# Design review: a minibinder against a Hoeflea thioesterase

The target is a thioesterase from Hoeflea sp.

Target sequence: MQDDLSLLTLPRSELIVSEDWIDDNRHMNAAYYTVAVKDPALLAHDSWDYGRDFRRRSNQSNFVYNAQVVYLRELLLGDRLAVTTLLKETDGKRIRLLFEIYNADQDYLAALVQYLVIHVDLGPPPRAVNMPDPLAARLRRVQAAHAGYPLPPEADRLLAMPLKPR

Starting binder sequence: MSNEEKIKELVEKIDIDIKSVVKLAQKFADELGEKEGIDAYKFMKKLWDVVGKSKTLEEFMLKFGEKLTPEEQEFQLKVLEEILKEQ

Predicted complex (target, then binder):
């Protein structure tokens, strides 16, 4: 039963840290990490048939309603980035996405971005609705394929100050 | 014998599906990596980079081996040996 092996290849985008993203310390400003995952998120949604074509044919889409960013290492102007996207959870109405942002030239993980996303009928007016069964089933297959992907412990960390080391 | 030929010899004897191989590879990378001086996280990330682009276990393991340093290639063979024993 090898029919889902292609789903094990995570959606992947490459981009370059832009001058507009740089702060006075010549580092990528914290605010732009969510900008950096915008096109990667679109690519991932398209690859799951949950993107622009889906919206056009169904008048349904999805809205981000919560985000977390974990900053691991700095990024500099002109760094080449690789962004991979995982579908971590889905419940037939919502999804949780995890993006890994790599410095592709220096081969290190720079950041993690996670989104909570809710399915909507665009109406008008827009309202949250359960996903159609074919979409929900498709996303569950993607989530199942991604489930074993190795992640650093920071992917599971809640936003809190940890106990002091001894 | 070349690293490629060693991989083929071990893979020929493995009779479980690719998803099961990935699961066992994660297990043994975690169990043996530190002792062998291998970063299990980076090793398994390289594995995931190729698994979805492969149609057979042999193709998968050959492509995976191509992305590895010589030290990591030796570790790949040890992991394959452990998978073979486990099945």
């Amino acid at each position: 039963m090898q029919d889902d092996l292609s789903l094990l290849t995570l959606p992947r985008s490459e981009l370059i840290v832009s001058e507009d993203w740089i702060d006075d310390n010549r580092h990528m400003n914290a605010a732009y990490y969510t900008v950096a995952v915008k096109d990667p998120a679109l690519l991932a949604h398209d690859s799951w048939d949950y993107g622009r074509d889906f919206r056009r044919r169904s008048n349904q889409s999805n809205f981000v309603y919560n985000a977390q960013v974990v900053y691991l290492r700095e990024l500099l102007l002109g760094d080449r980035l690789a962004v991979t996207t995982l579908l971590k959870e889905t419940d037939g109405k919502r999804i949780r996405l995890l993006f890994e942002i790599y410095n592709a030239d220096q081969d290190y993980l720079a950041a993690l971005v996670q989104y909570l996303v809710i399915h909507v009928d665009l109406g008008p007016p827009p309202r949250a609705v359960n996903m159609p069964d074919p979409l929900a089933a498709r996303l569950r297959r993607v989530q199942a394929a991604h489930a074993g992907y190795p992640l650093p412990p920071e992917a599971d960390r809640l936003l809190a100050m940890p106990l002091k080391p001894r | 014998m070349s690293n490629e030929e060693k991989i083929k010899e071990l893979v020929e004897k493995i009779d479980i599906d690719i998803k099961s191989v990935v699961k066992l590879a994660q297990k043994f990378a975690d169990e043996l990596g530190e002792k062998e001086g291998i970063d299990a996280y980076k090793f398994m990330k390289k594995l995931w980079d190729v698994v979805g682009k492969s149609k057979t276990l042999e193709e998968f393991m050959l492509k995976f081996g191509e992305k590895l340093t010589p030290e990591e290639q030796e570790f790949q063979l040890k992991v394959l040996e452990e998978i073979l024993k486990e099945q």

All structures and binding changes described here are computed predictions, not experimental observations.

## 1. Lys45→Met + Gly52→Leu

Lys45→Met + Gly52→Leu is predicted to impair binding severely relative to the template, meaning the best design so far, here the starting binder. In the template, Lys45 on helix 3 forms a salt bridge with target Glu100 and hydrogen bonds with target Tyr102 and Tyr149, while loop residue Gly52 grazes target Leu5, Ser6, Leu8 and Thr9. The variant cannot be placed reliably on the target. Methionine lacks lysine's charge and leucine may crowd the loop, so either could be responsible. Neither is kept.

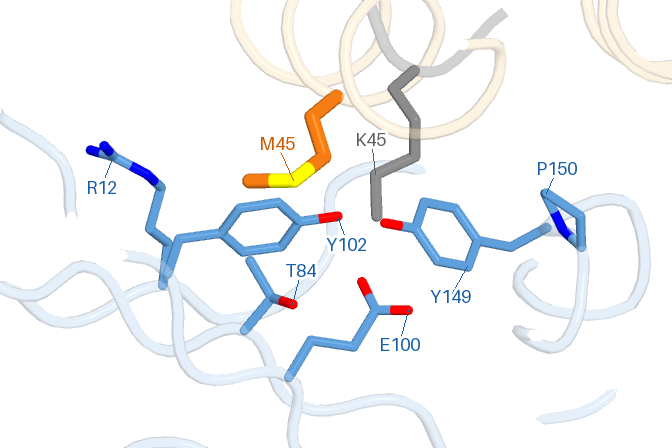
Binder Lys45→Met, with the old side chain gray, the new one orange and target residues blue, including Glu100, Tyr102, Tyr149 and Pro150. These views use one predicted model apiece and draw its polar contacts as dashes; the description keeps to bonds found in a majority of the models.

## 2. Asp39→Asn + Val51→Ile

In silico, the Asp39→Asn + Val51→Ile variant's affinity declines relative to the template. Both are binder loop positions: 39 has no lasting target contact with either side chain, and 51 rests against target Leu8 with both. Binder Tyr41 and the Gly52 backbone gain hydrogen bonds to target Tyr102 and Thr9 respectively, but binder Lys19 comes away from target Leu5. The added bonds apparently do not compensate, and both edits are dropped.

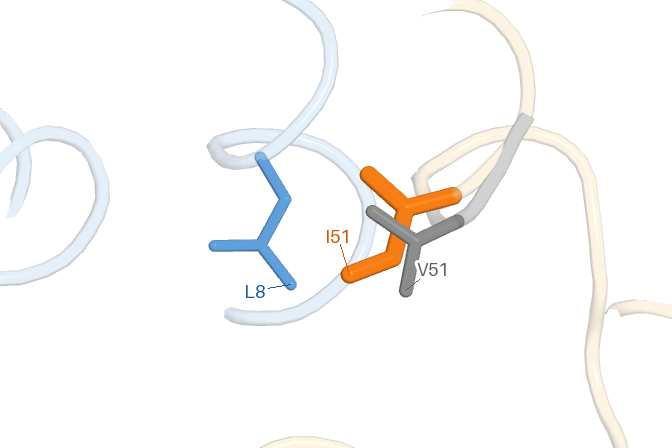
Binder Val51→Ile beside target Leu8.

## 3. Gln26→Asp + Val51→His

Judged against the template, the Gln26→Asp + Val51→His variant's modelled hold on the target is far looser. The template's Gln26, on helix 2, lies at the fringe of target Gly148 and Pro150, and its Val51 meets target Leu8. No dependable bound arrangement emerges for the variant. Aspartate may be unwelcome near backbone carbonyls, and the larger, more polar histidine may suit leucine poorly, but the effects cannot be separated. The template stands.

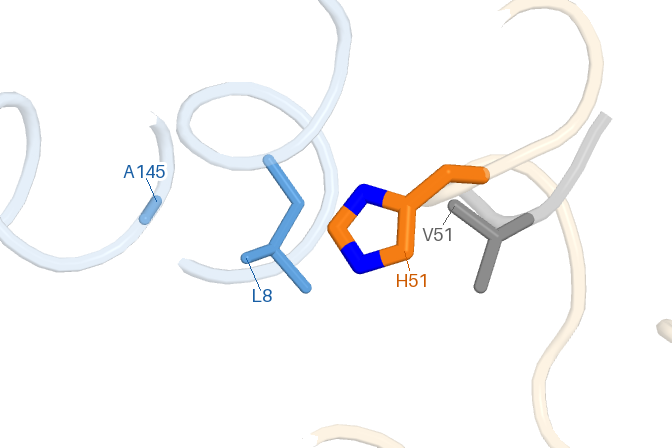
Binder Val51→His with target Leu8 and Ala145.

## 4. Tyr41→Leu + Lys45→Arg

Tyr41→Leu + Lys45→Arg probably makes little difference to predicted binding. On binder helix 3, Leu41 preserves tyrosine's packing against target Pro150, Leu151 and Pro152 but gives up its hydrogen bond to Glu100. Binder Arg45 retains the interactions with target Glu100 and Tyr102, while losing the Tyr149 hydrogen bond and the Pro150 contact. The binder's Gly52 backbone gains a bond to target Thr9. The edits could each be neutral or could cancel, and the pair is not adopted.

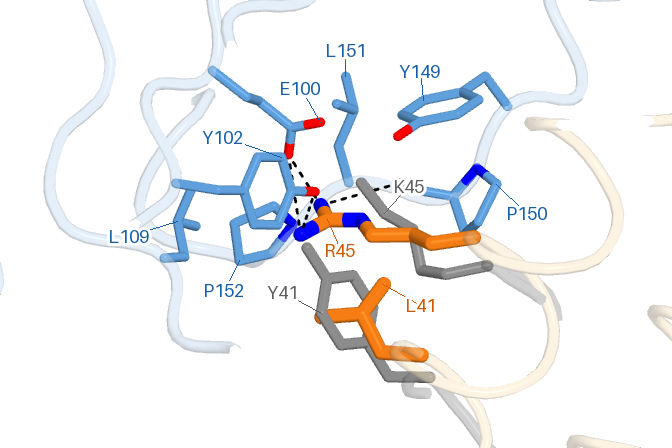
Binder Tyr41→Leu + Lys45→Arg among target Glu100, Tyr102, Leu109 and Tyr149 through Pro152.

## 5. Val51→Ile

With Val51→Ile alone, computed affinity falls below the template's. Isoleucine still touches target Leu8, and as in variant 2, binder Tyr41 gains a hydrogen bond to target Tyr102 while binder Lys19 loses target Leu5. The extra methyl group may nudge the binder into a less favorable seat, which could also explain variant 2 without involving position 39. Val51 stays.

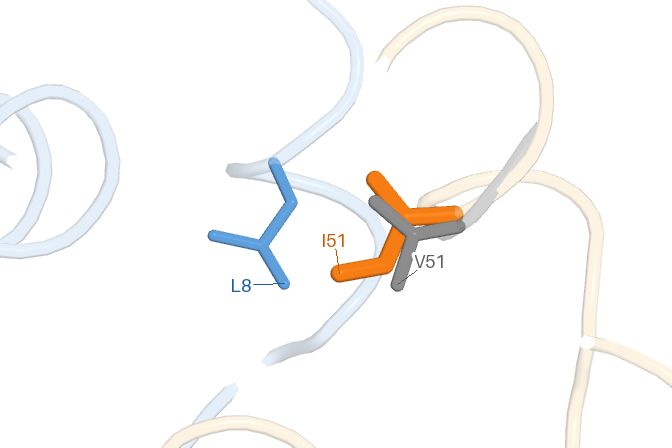
Binder Val51→Ile next to target Leu8.

## 6. Glu34→Lys + Met44→Lys

The Glu34→Lys + Met44→Lys variant's predicted hold is far firmer than the template's. The edited binder positions show little change: 34, on helix 2, stays clear of the target, and 44, on helix 3, still lies against target Pro150. Elsewhere, binder Gln26 and Lys45 gain hydrogen bonds to the target backbone at Gly148 and Pro150 respectively, while binder Tyr41 loses its bond to target Glu100.

The gain may reflect a closer fit to this target loop, or added positive charge suiting a site that includes target Asp4, Glu100 and Asp107. Neither edit can be credited alone. Both pass into the new template.

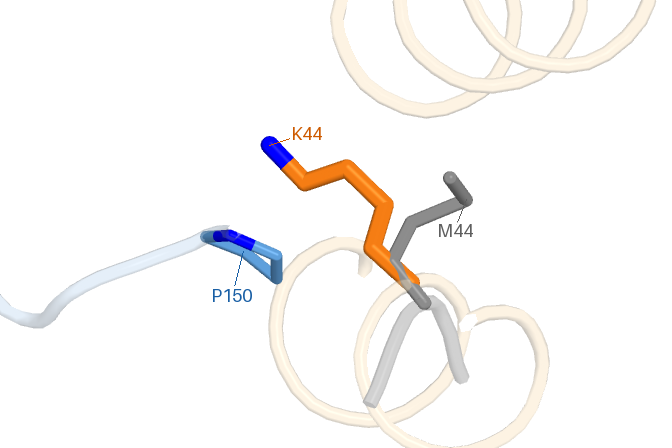
Binder Met44→Lys beside target Pro150.

## 7. Val79→Ile

Val79→Ile is expected to leave binding about the same. The position is on binder helix 5, and neither side chain engages the target, so a conservative swap plausibly has little to act on. The template keeps valine.

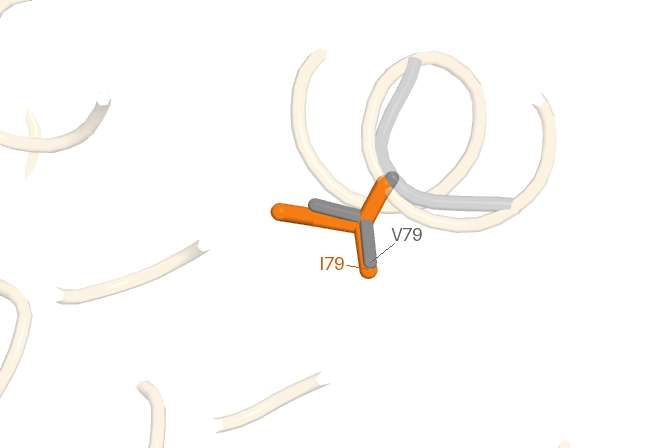
Binder Val79→Ile, with no target residue near enough to draw.

## 8. Tyr41→Lys

In silico, the Tyr41→Lys variant's affinity drops sharply relative to the template. Tyrosine covers target Pro150, Leu151 and Pro152, whereas lysine finds no stable partner. Binder Lys45 also loses its packing and backbone bond at target Pro150, though it gains packing against target Tyr102. A new salt bridge from binder Lys42 to target Asp107 does not rescue the variant. Position 41 appears to need a nonpolar surface, and the edit is discarded.

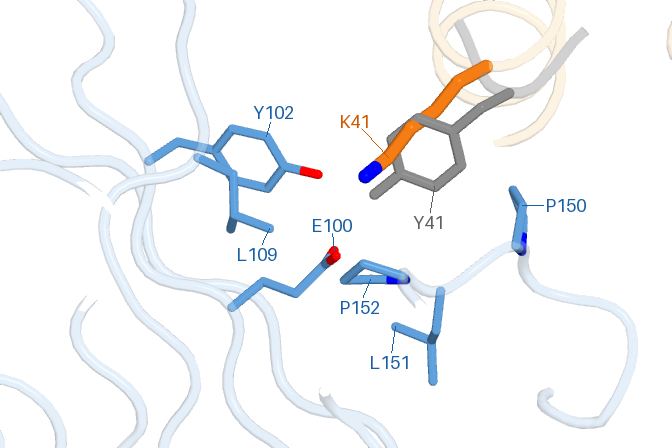
Binder Tyr41→Lys with target Glu100, Tyr102, Leu109, Pro150, Leu151 and Pro152.

## 9. Gln26→Met

Set against the template, the Gln26→Met variant's computed hold is much looser. Glutamine's amide hydrogen-bonds to the backbone of target Gly148. Methionine is similar in length but has no side-chain donor, and only brushes target Gly148 and Pro150. Although binder Trp48 gains a bond to the backbone of target Leu8, the result suggests that the amide is an important anchor. Gln26 is retained.

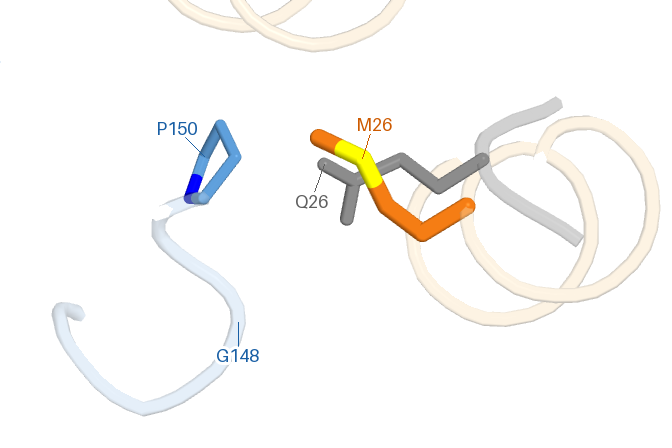
Binder Gln26→Met near target Gly148 and Pro150.

## 10. Gly52→Leu

Gly52→Leu is predicted to weaken binding greatly. The binder's glycine skims target Leu5, Ser6, Leu8 and Thr9, and with leucine the complex is too uncertain for contacts to be read. There may be no room for a bulky side chain, or the loop may need glycine's backbone freedom. The edit is rejected, and its cost means variant 1 says little about methionine at binder position 45.

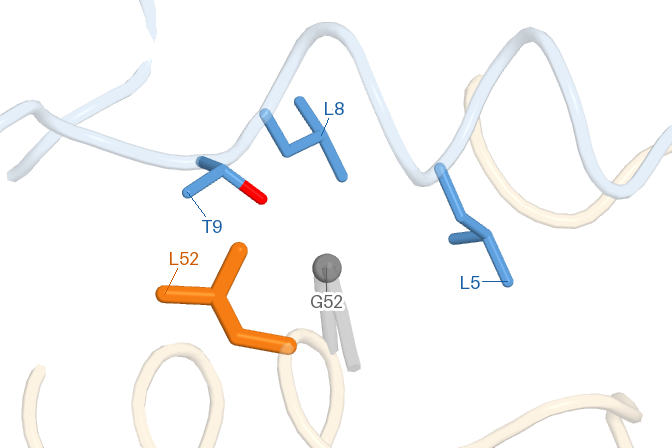
Binder Gly52→Leu with target Leu5, Leu8 and Thr9.

## 11. Lys19→Glu + Lys44→Leu

The Lys19→Glu + Lys44→Leu variant's modelled affinity falls far below the template's. On binder helix 2, Lys19 leans on target Leu5, a contact that glutamate loses. Binder Leu44 still meets target Pro150, and binder Gln26 adds packing against target Gly148. Glutamate may be repelled by nearby target Asp4, but both edits make the binder more negative and either could contribute. Both lysines stay.

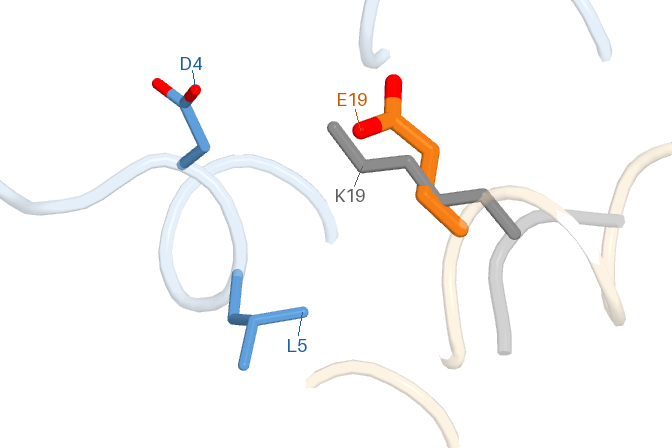
Binder Lys19→Glu beside target Asp4 and Leu5.

## 12. Lys44→Glu + Lys45→Arg

Judged against the template, the Lys44→Glu + Lys45→Arg variant's predicted hold is looser. Binder Glu44 maintains contact with target Pro150. Binder Arg45 keeps the salt bridge to target Glu100 and the bond to Tyr149, but lets go of Pro150 and merely rests against Tyr102. Meanwhile, binder Tyr41 picks up target Glu100 and Leu109, and binder Lys42 bonds to the backbone of target Asp107. The charge reversal, reduced contact with the target loop, or both may outweigh these additions. Neither edit is kept.

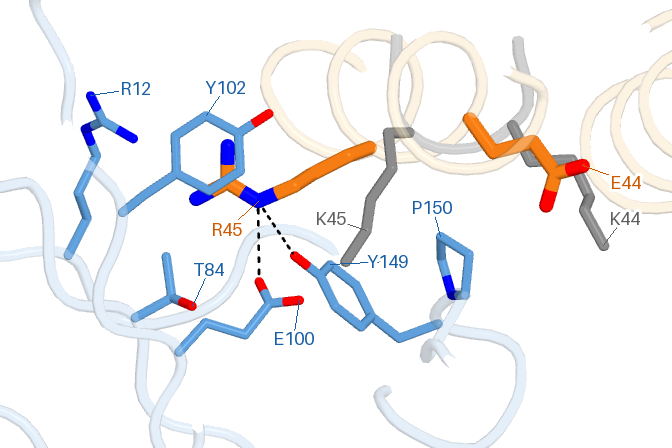
Binder Lys44→Glu + Lys45→Arg with target residues including Glu100, Tyr102, Tyr149 and Pro150.

## 13. Ile18→Val + Lys45→Glu

Ile18→Val + Lys45→Glu is expected to impair binding heavily. In the template, Ile18 on helix 2 contacts target Leu5, and Lys45 ties together target Glu100, Tyr102, Tyr149 and Pro150. The variant has no trustworthy placement. Glutamate facing target Glu100 would turn attraction into repulsion, a likely cause, although the shorter valine may also matter. The template is unchanged.

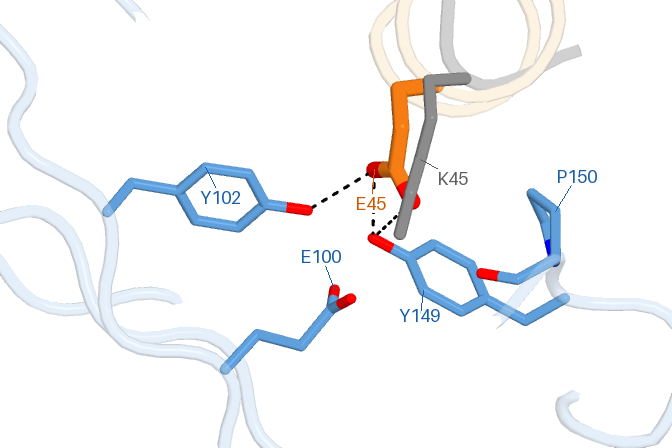
Binder Lys45→Glu with target Glu100, Tyr102, Tyr149 and Pro150.

## 14. Tyr41→Leu

In silico, the Tyr41→Leu variant's affinity improves over the template. Leucine sits against target Pro150, Leu151 and Pro152 as tyrosine does, and since this template's Tyr41 has no bond to target Glu100, removing the hydroxyl probably costs little. Binder Lys45 loses its packing against target Tyr149 and Pro150 but keeps its polar bonds.

The contacts alone do not explain the gain, though a compact aliphatic group may fit this patch better. The neutral result in variant 4 could reflect the accompanying arginine or the earlier template. Leu41 joins the template.

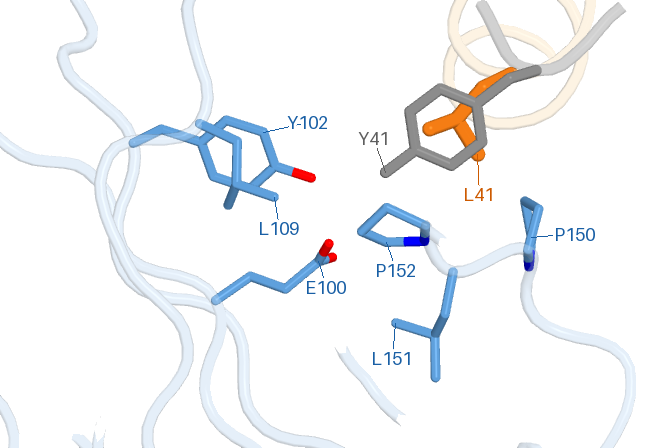
Binder Tyr41→Leu with target Glu100, Tyr102, Leu109, Pro150, Leu151 and Pro152.

## 15. Ile18→Glu

The Ile18→Glu variant's modelled hold is far looser than the template's. Isoleucine gives target Leu5 a hydrophobic partner, and with glutamate no convincing binding mode is found. Pressing a carboxylate against leucine would strip away its water without offering anything in return, which may explain the loss. Ile18 stays.

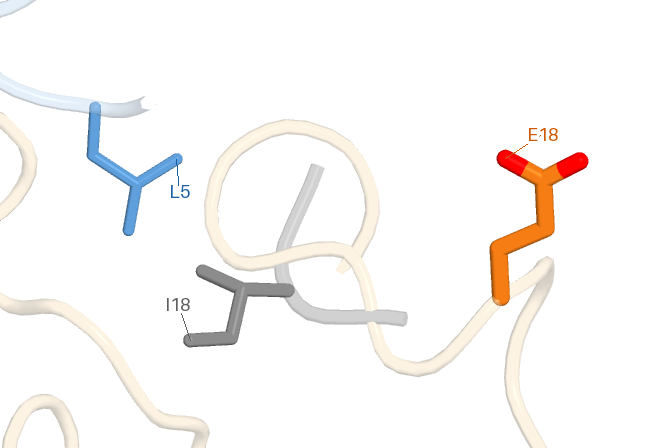
Binder Ile18→Glu near target Leu5, with the variant overlaid on the earlier design's pose.

## 16. Ile18→Val + Lys45→Arg

Ile18→Val + Lys45→Arg probably causes a large loss in predicted binding. Binder Val18 still reaches target Leu5. Binder Arg45 holds target Glu100 and Tyr102 but lacks lysine's hydrogen bonds to Tyr149 and the Pro150 backbone, and binder Leu41 slips off target Leu151. Arginine loses target Pro150 in variants 4 and 12 too, suggesting that its broad head group fits differently, but its cost cannot be separated from valine's. Both edits are dropped.

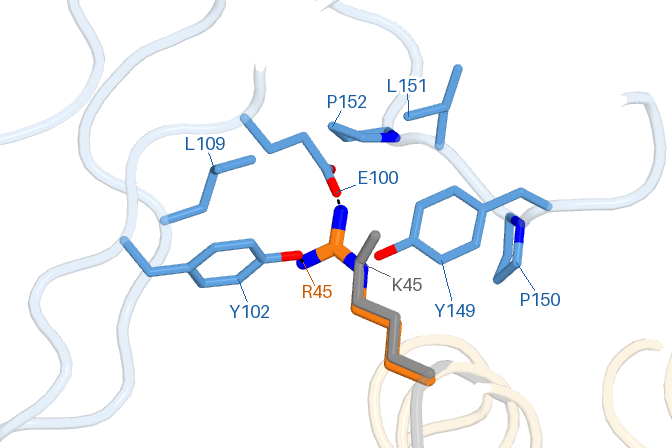
Binder Lys45→Arg among target Glu100, Tyr102, Leu109 and Tyr149 through Pro152.

## 17. Lys53→Arg

The Lys53→Arg variant's computed affinity is on par with the template's. Either side chain at this binder loop position only grazes target Thr9, and the charge is conserved, so the interface presumably changes little. The edit is not carried forward.

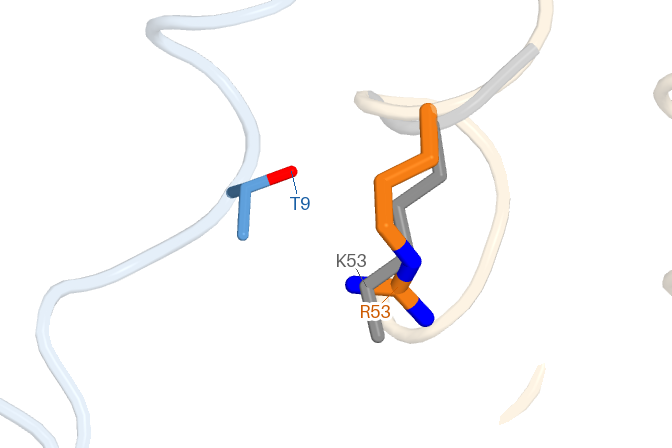
Binder Lys53→Arg near target Thr9.

## The resulting design

The best design is variant 14, which carries Glu34→Lys + Tyr41→Leu + Met44→Lys. It is predicted to bind far better than the starting design, and its interface is modelled with confidence.

Final binder sequence: MSNEEKIKELVEKIDIDIKSVVKLAQKFADELGKKEGIDALKFKKKLWDVVGKSKTLEEFMLKFGEKLTPEEQEFQLKVLEEILKEQ

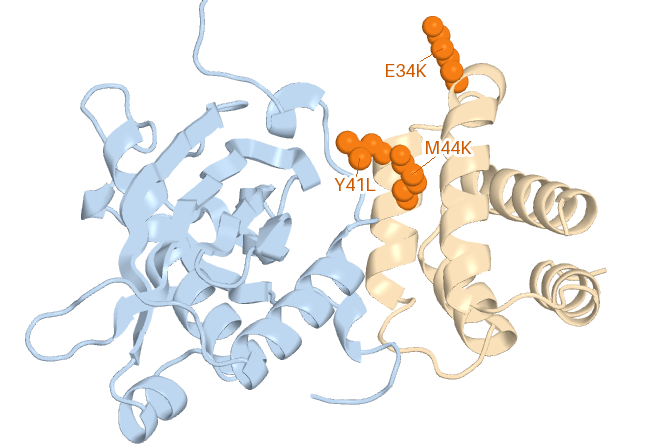
The whole final complex, with the target pale blue, the binder pale orange and side chains that differ from the start as orange spheres.

## What this target wants from a binder

Along the target's Gly148 to Pro152 loop, the predictions favor precise polar anchors beside nonpolar packing. Binder Gln26 supplies an amide for the backbone of target Gly148, and binder Lys45 links target Glu100, Tyr102, Tyr149 and the Pro150 backbone. Binder position 41 does best with leucine against target Pro150 to Pro152. Lysines at binder positions 34 and 44 are favored as a pair, with their separate contributions unresolved.

Around target Leu5 and Leu8, the predictions favor closely fitted binder residues: hydrophobic Ile18, the long side chain of Lys19, compact Val51 and glycine at 52. Binder Trp48 spans both regions, touching target Leu8 and Gly148 to Pro150, though its importance is inferred from contacts alone.

The binder edits to avoid, on these predictions, are glutamate at 18, lysine at 41, loss of the amide at 26 and extra bulk at 51 or 52. Acidic residues at 19, 26, 44 or 45 also look unfavorable, and arginine at 45 shows no benefit, but that evidence comes only from paired edits.